Reading the interface of a minibinder against ferredoxin

The binder covers a patch of ferredoxin from Pseudomonadota where a loop of glycines, cysteines and hydrophobic residues lies between helical stretches bearing arginines and lysines.

The target sequence is: MIEVTFVTNDGKTVQAPENSNLLRVSLREQGGIPFKCGGGICGTCRCRIEEGQEHTDPVKKKEKNHLSEEDIEQGYRLACQTFLLGNVKVAWG

The starting design, a helical minibinder of 84 residues, is: GPGEYYRKFKPSDEEIAEDFEDFIEFIRDLLAGNIILSKKQLRDIINFVDDIIKVFAKNKNKKIQKLLRIFKRLIAKMIRLLNQ

This is the structural model for those sequences.
């Protein structure tokens, strides 16, 4: 089990299986990450990994359609494209 | 919408199929009851899937057409869920 903290939702902290999809964890646990399509093409699930970036899978090519190189360096991801290998703290908005 | 995205970025058929497979897994997770959406969110997903089917209706790739048939079955299940 890994720990996910939704910083923007008053620090709500939940547990999820290793290799969980971030958006799906948020939807299951009412984490609050914004969402519209879930498929990585609308960009609505944009969030920032404030802690634990090294615990996420690599940024995908299609995320770069919505995220600049600078955004990626600052820890921004599309939650629907992000898989979690360890503890993270996530913010948005 | 999906029409605007795919016109702008023009990914390969293989990339499109990967997008569709990921989205199908998301929808199956939703239909299994593992994700709880508001009625508005569910309507947005239904509309998004309907748009995908329309945008790719005449695409000649056999894998993409197979995935569109799956989307058509899933949209029927999502509409049933919306009306509960």
């Amino acid at each position: 089990m890994i720990e996910v903290t939704f910083v923007t939702n008053d620090g709500k902290t939940v547990q999820a299986p290793e290799n969980s999809n971030l958006l799906r964890v948020s939807l299951r646990e009412q984490g609050g990450i914004p969402f519209k399509c879930g498929g990585g093409i609308c960009g609505t699930c944009r969030c920032r990994i404030e802690e634990g970036q090294e615990h996420t899978d690599p940024v995908k090519k299609k995320e770069k359609n919505h995220l600049s190189e600078e955004d990626i360096e600052q820890g921004y991801r599309l939650a629907c494209q992000t898989f979690l290998l360890g503890n993270v703290k996530v913010a948005w908005g | 919408g999906p029409g605007e995205y795919y016109r702008k970025f023009k990914p390969s058929d293989e990339e499109i199929a990967e997008d569709f497979e990921d989205f199908i897994e998301f929808i199956r997770d939703l239909l299994a009851g593992n994700i709880i959406l508001s009625k508005k969110q569910l309507r947005d997903i239904i509309n998004f899937v309907d748009d995908i089917i329309k945008v790719f209706a005449k695409n000649k790739n056999k894998k993409i057409q197979k995935l569109l048939r799956i989307f058509k079955r899933l949209i029927a299940k999502m509409i049933r869920l919306l009306n509960q």

All structures and outcomes here are computed predictions, judged at the interface, and none is measured. Each round alters the current lead, the best design so far, and its changes are carried forward only if they improve on it.

In the binder's third helix, Q41 rests against target F35. What does Q41H do to the predicted strength of the complex? Nothing notable. Histidine meets the same ring, apparently serving about as well as glutamine. The starting design remains the current lead.

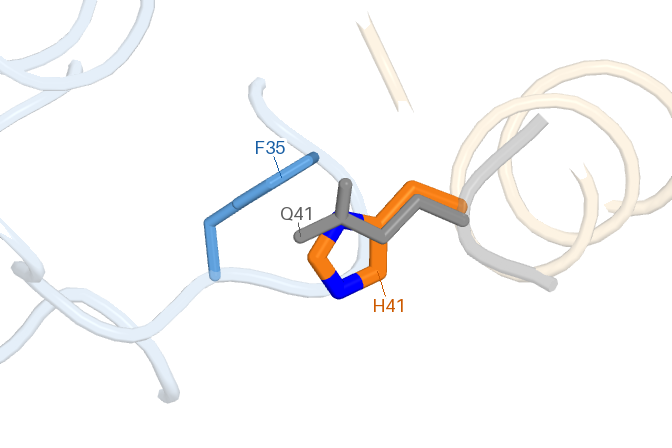
Q41H beside target F35, with the old side chain gray, the new one orange and target residues blue. Here and below, any dashes link polar atoms that lie close in one sampled model; a bond that most other predictions lack is treated as absent in the text.

Binder F9 leans on target N65, and binder D19 forms a salt bridge with target K62. How is modelled binding affected by F9S with D19W? Negatively. Serine only grazes N65, tryptophan lies against target I41, K62 and N65, and the binder shifts. Trading a charge pair for bulk may be the cost, though neither change is isolated.

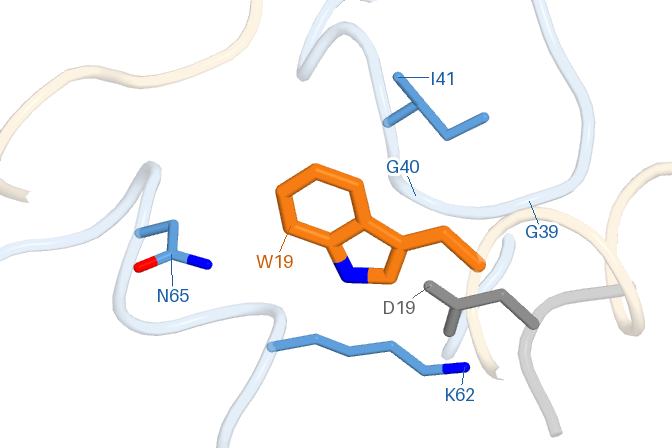
D19W with target I41, K62 and N65.

Up, down or flat: where does predicted binding go with F9N alone, replacing the ring beside target N65? Flat. Asparagine hydrogen-bonds to N65 while binder Y5 loses its own bond there, perhaps an even exchange. The change is not kept.

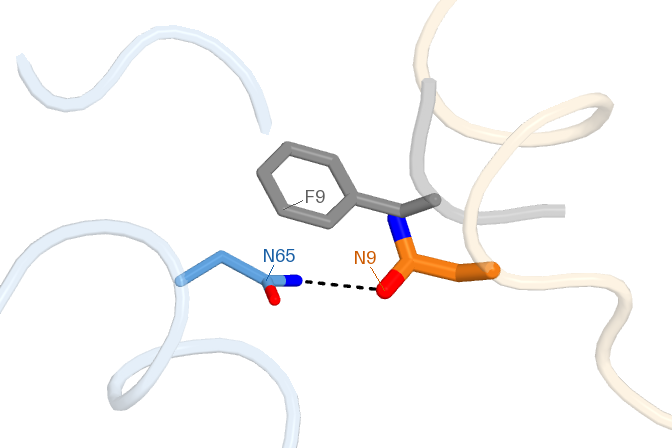
F9N beside target N65.

On the binder's second helix, D22 pairs with target K62 and E25 lies against target R24. Does D22E with E25D sacrifice predicted binding strength? No, it improves greatly, and this becomes the current lead. E22 keeps the salt bridge and adds a hydrogen bond to target Q81, D25 forms a salt bridge with R24, and binder F23 gains target I41. Both charges are conserved, so side-chain reach probably matters, but the credit belongs to the pair.

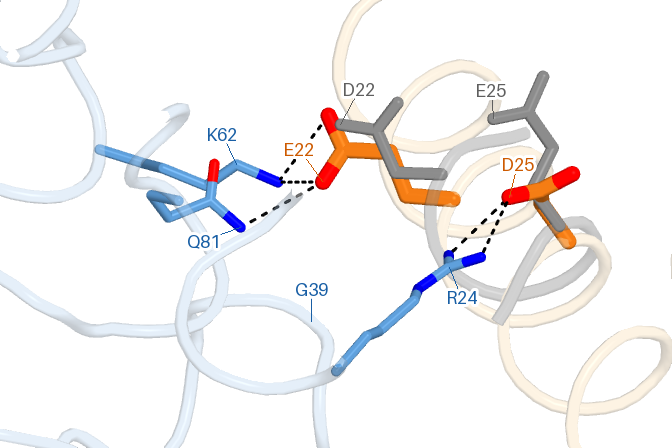
D22E and E25D with target R24, K62 and Q81.

Binder Y5 touches target I41 and hydrogen-bonds to N65, while binder I45 sits against target F35 and C37. What does Y5W with I45A do to expected affinity? It lowers it sharply. Tryptophan keeps I41 but loses the hydrogen bond, and alanine scarcely reaches target F35 and K36. The missing hydroxyl and the reduced hydrophobic bulk could each contribute.

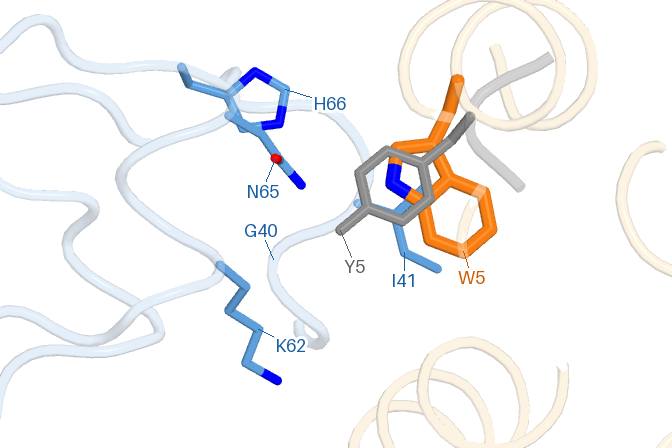
Y5W with target I41, N65 and H66.

Binder Y6 and F48 both contact target I41, and F48 also meets target C37. What does Y6M with F48I do to the computed strength of the complex? It weakens it. Methionine finds no lasting contact, and isoleucine touches target K36 instead. Removing aromatic cover from I41 is a plausible cause.

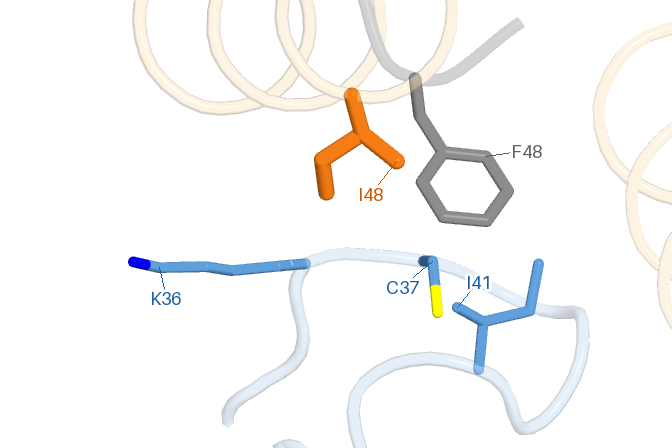
F48I with target K36, C37 and I41.

Binder Y6 lies on target I41, and binder E15 pairs with target K61. How is predicted binding affected by Y6F with E15K? Very negatively. Phenylalanine still meets I41, but lysine has no steady partner, and the bridge from binder D25 to target R24 also goes. Placing a positive charge near K61 is the likelier culprit, although this round does not test it alone.

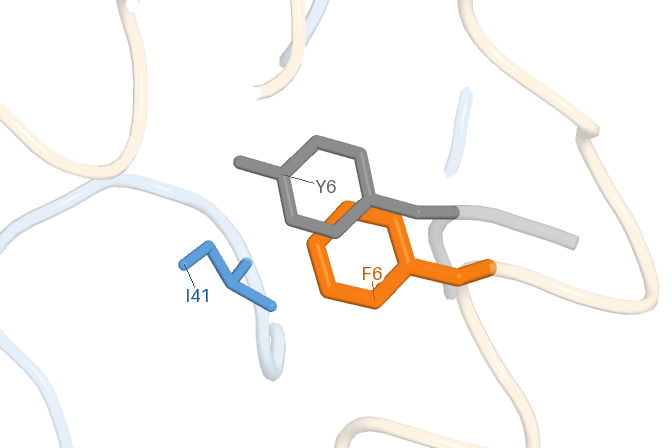
Y6F beside target I41.

In the third helix, binder I45 contacts target F35 and C37. Is modelled binding up, down or flat after I45L? Up, and the change joins the current lead. Leucine only brushes target F35, K36 and C37, so the contacts do not explain the gain. Leucine's greater preference for helices might.

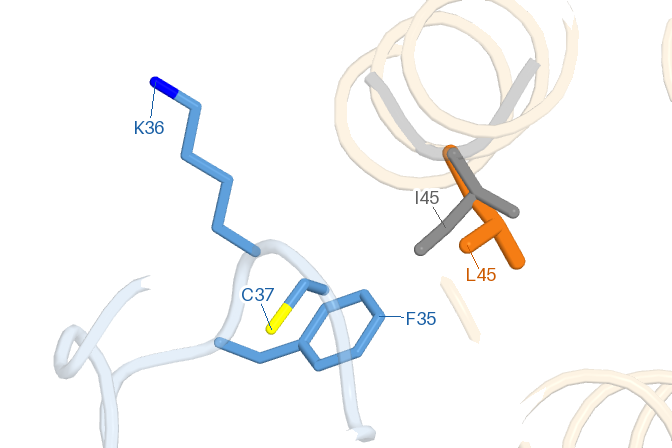
I45L with target F35, K36 and C37.

In the binder's loops, K10 has no stable target contact, while L37 touches target L27 and F35. Does K10P with L37V sacrifice predicted binding strength? No, strength is about the same, and the pair is set aside. Proline finds no lasting partner and valine keeps both of leucine's, suggesting that a smaller hydrophobic side chain suffices.

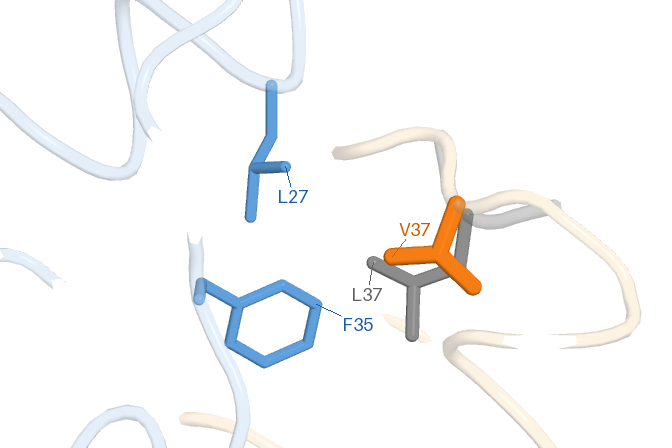
L37V with target L27 and F35.

Binder I75, in the fourth helix, makes no lasting contact with the target. What does I75K do to modelled affinity? It leaves it essentially unchanged, so the current lead stands. Lysine is likewise away from the interface, which probably explains the indifference.

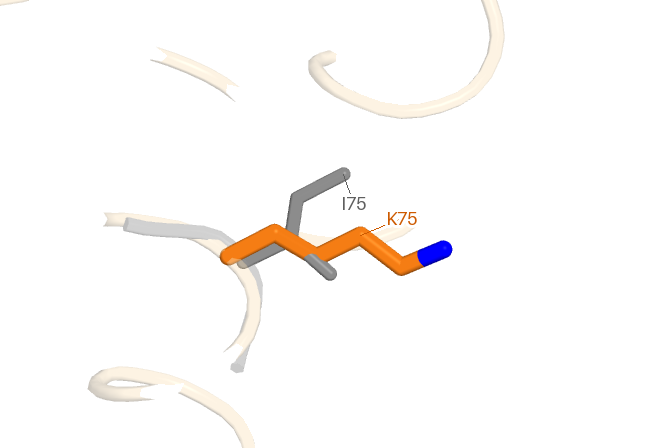
I75K, with no target residue close enough to draw.

Binder F26, in the second helix, nestles against target R24, L27 and F35. What does F26D do to the predicted strength of the complex? It weakens it greatly. Aspartate forms a salt bridge with R24, but binder D25 loses its own, and the ring's hydrophobic contacts vanish. A charge pair seems a poor substitute for covering this largely nonpolar patch.

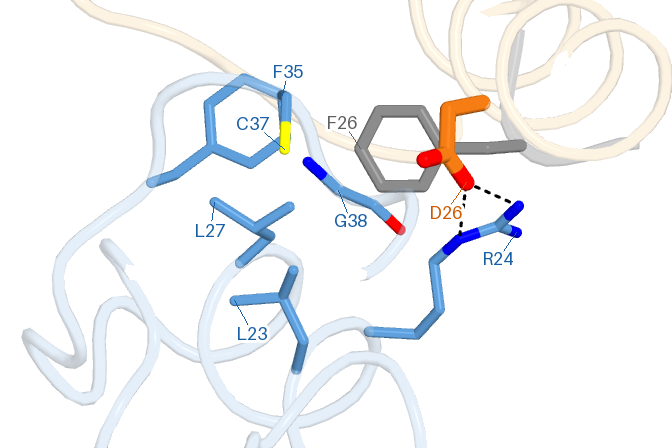
F26D with target R24, L27 and F35.

Binder E22 bonds with target K62 and Q81, and binder F26 covers target R24, L27 and F35. How is computed binding affected by E22T with F26Q? Negatively. Threonine loses both bonds and merely skims the target. Glutamine keeps F35 and hydrogen-bonds to the backbone of target C37, but the salt bridges made by binder E15 and D25 disappear. The new bonding presumably cannot repay these losses.

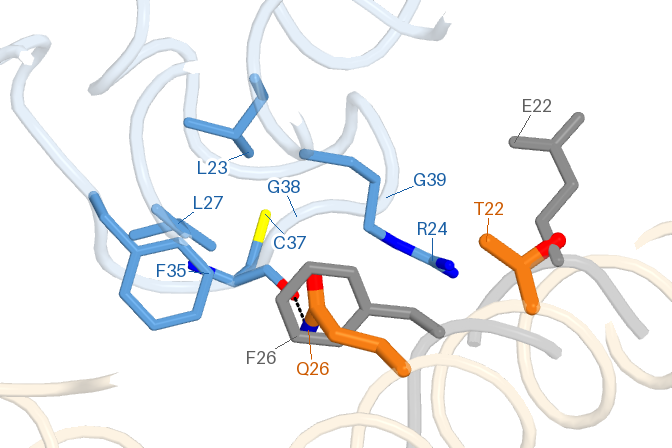
F26Q and E22T with target R24, F35, C37 and G39.

Binder K54, in the third helix, has no regular partner on the target. Up, down or flat: how does K54R affect expected binding? Flat, and the current lead is unchanged. Arginine keeps the charge and also finds no partner, so there is probably little to gain or lose.

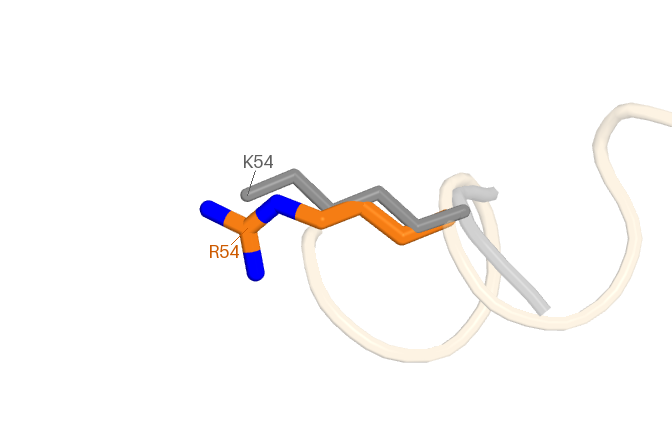
K54R, with no target residue near enough to show.

Binder Y6 touches target I41, and binder L37 touches target L27 and F35. Does Y6P with L37H sacrifice predicted binding strength? Yes, drastically. The binder can no longer be placed reliably, so this round offers no new contacts to read. Proline may disrupt the first helix, and histidine may be too polar for its neighbours.

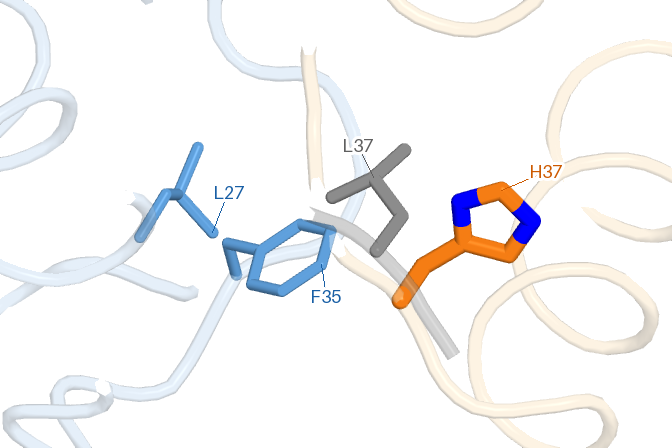
L37H with target L27 and F35.

Binder E22 reaches target K62 and Q81, while binder I36 just grazes target L27 and R28. What does E22D with I36L do to predicted affinity? It lowers it. Aspartate holds K62 but loses Q81, and leucine brushes only L27. This fits the idea that glutamate's extra length is useful, though I36L may share the blame.

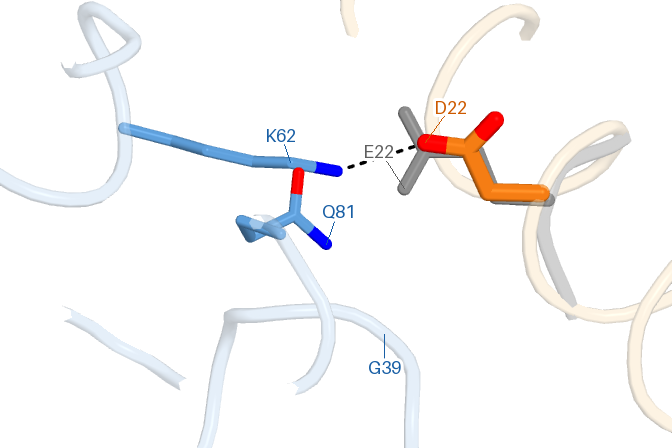
E22D with target G39, K62 and Q81.

In the first helix, binder Y5 sets its ring against target I41 and hydrogen-bonds to target N65. What does Y5T do to the computed strength of the complex? It weakens it severely. No dependable bound arrangement emerges. Threonine also has a hydroxyl, but is probably too short to span both partners.

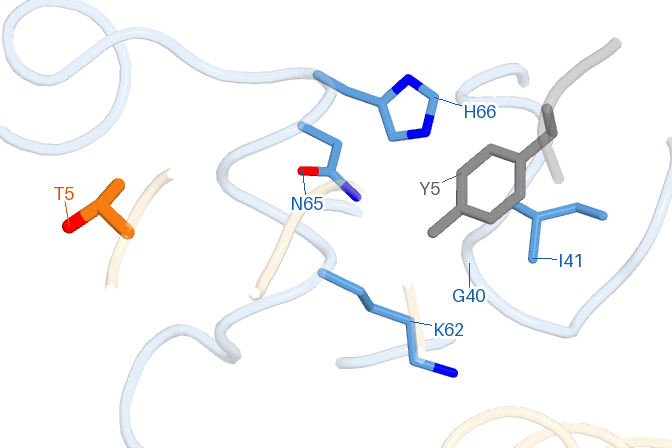
Y5T laid onto the earlier design's pose, with target I41, N65 and H66.

Binder F26 sits among target R24, L27 and F35, and binder Q41 also rests on F35. How is modelled binding affected by F26W with Q41M? Very negatively. Methionine keeps F35. Tryptophan meets target F35 and G38 and hydrogen-bonds to the backbone of target C37, but gives up R24 and L27. Like aspartate and glutamine in earlier rounds, it loses phenylalanine's contact with L27, which may be the cost, although Q41M could contribute.

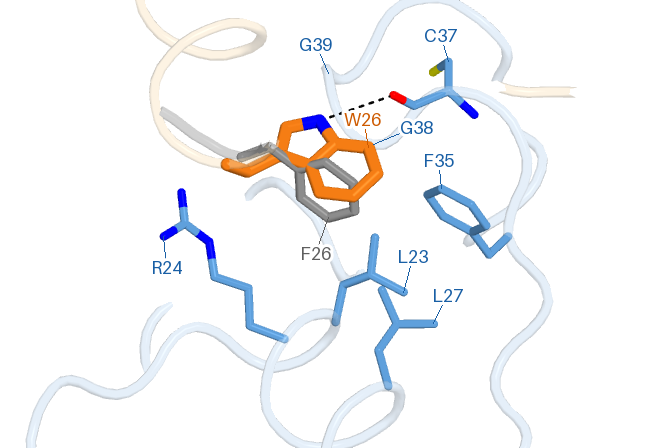
F26W with target R24, L27, F35, C37 and G38.

In the binder's middle loop, I35 contacts target R24 and L27, and L37 contacts target L27 and F35. Up, down or flat: how does I35L with L37V affect predicted binding? Up, and both enter the current lead. Each keeps its partners, while binder I36 gains a backbone-to-backbone hydrogen bond with L27, binder F26 reaches target L23, and binder Y5 meets target H66. The loop may settle more snugly. L37V made little difference alongside K10P, which hints at I35L without isolating it.

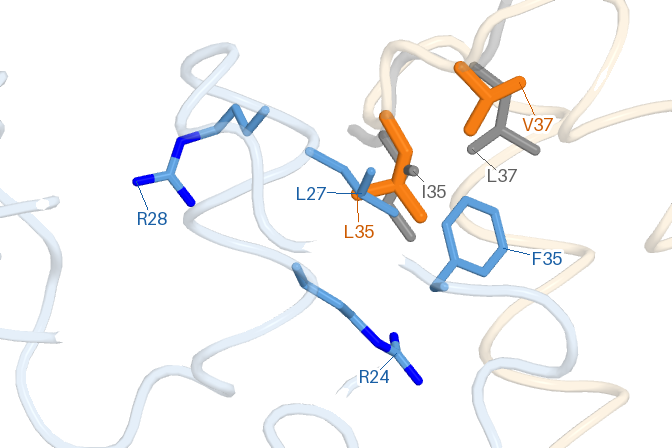
I35L and L37V with target R24, L27 and F35.

Binder Y6 rests on target I41, while binder E22 pairs with target K62 and hydrogen-bonds to target Q81. Does Y6L with E22F sacrifice expected binding strength? Yes, strength is lost. Leucine has no lasting contact. Phenylalanine lies against target G39, C80, Q81 and F83 but makes neither of glutamate's bonds, and binder Y5 loses its hydrogen bond to target N65. The added packing probably cannot offset the lost polar bonds and the thinner cover on I41.

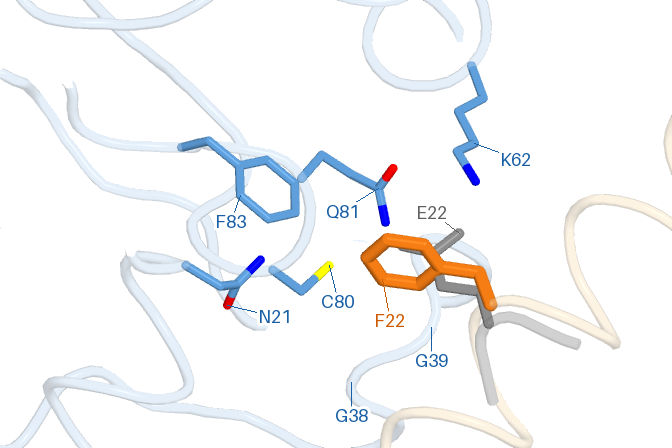
E22F with target G39, K62, C80, Q81 and F83.

The best design overall carries D22E, E25D, I35L, L37V and I45L, and is predicted to bind far better than the start, with a confidently modelled interface. Its sequence is: GPGEYYRKFKPSDEEIAEDFEEFIDFIRDLLAGNLIVSKKQLRDLINFVDDIIKVFAKNKNKKIQKLLRIFKRLIAKMIRLLNQ

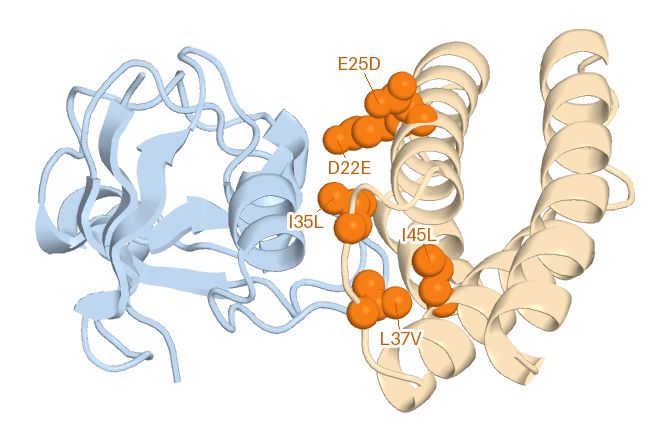
The whole final complex, with the target pale blue, the binder pale orange and the side chains that differ from the start as orange spheres.

Against this target, the predictions favor a hydrophobic centre flanked by acidic side chains. Binder position 26 does best as phenylalanine, covering target L23, L27 and F35, with leucine at 35 and valine at 37 on the same patch and leucine at 45 beside target C37. Around target I41 they favor the aromatic rings of binder Y5, Y6, F23 and F48, with Y5 also bonding to target N65. The target's basic residues call for acids of suitable length: binder E15 for K61, binder D19 and E22 for K62, with E22 long enough to reach target Q81, and binder D25 and D29 for R24.

The predictions disfavor a charged residue at binder position 26 and a short one at 5. Rounds with paired changes also argue, less firmly, against glutamine or tryptophan at 26, losing the acids at 15, 19 or 22, shrinking 45 to alanine, histidine at 37, and giving up the rings at 6 and 48. Binder positions 9, 10, 41, 54 and 75 each tolerate a change with little predicted effect.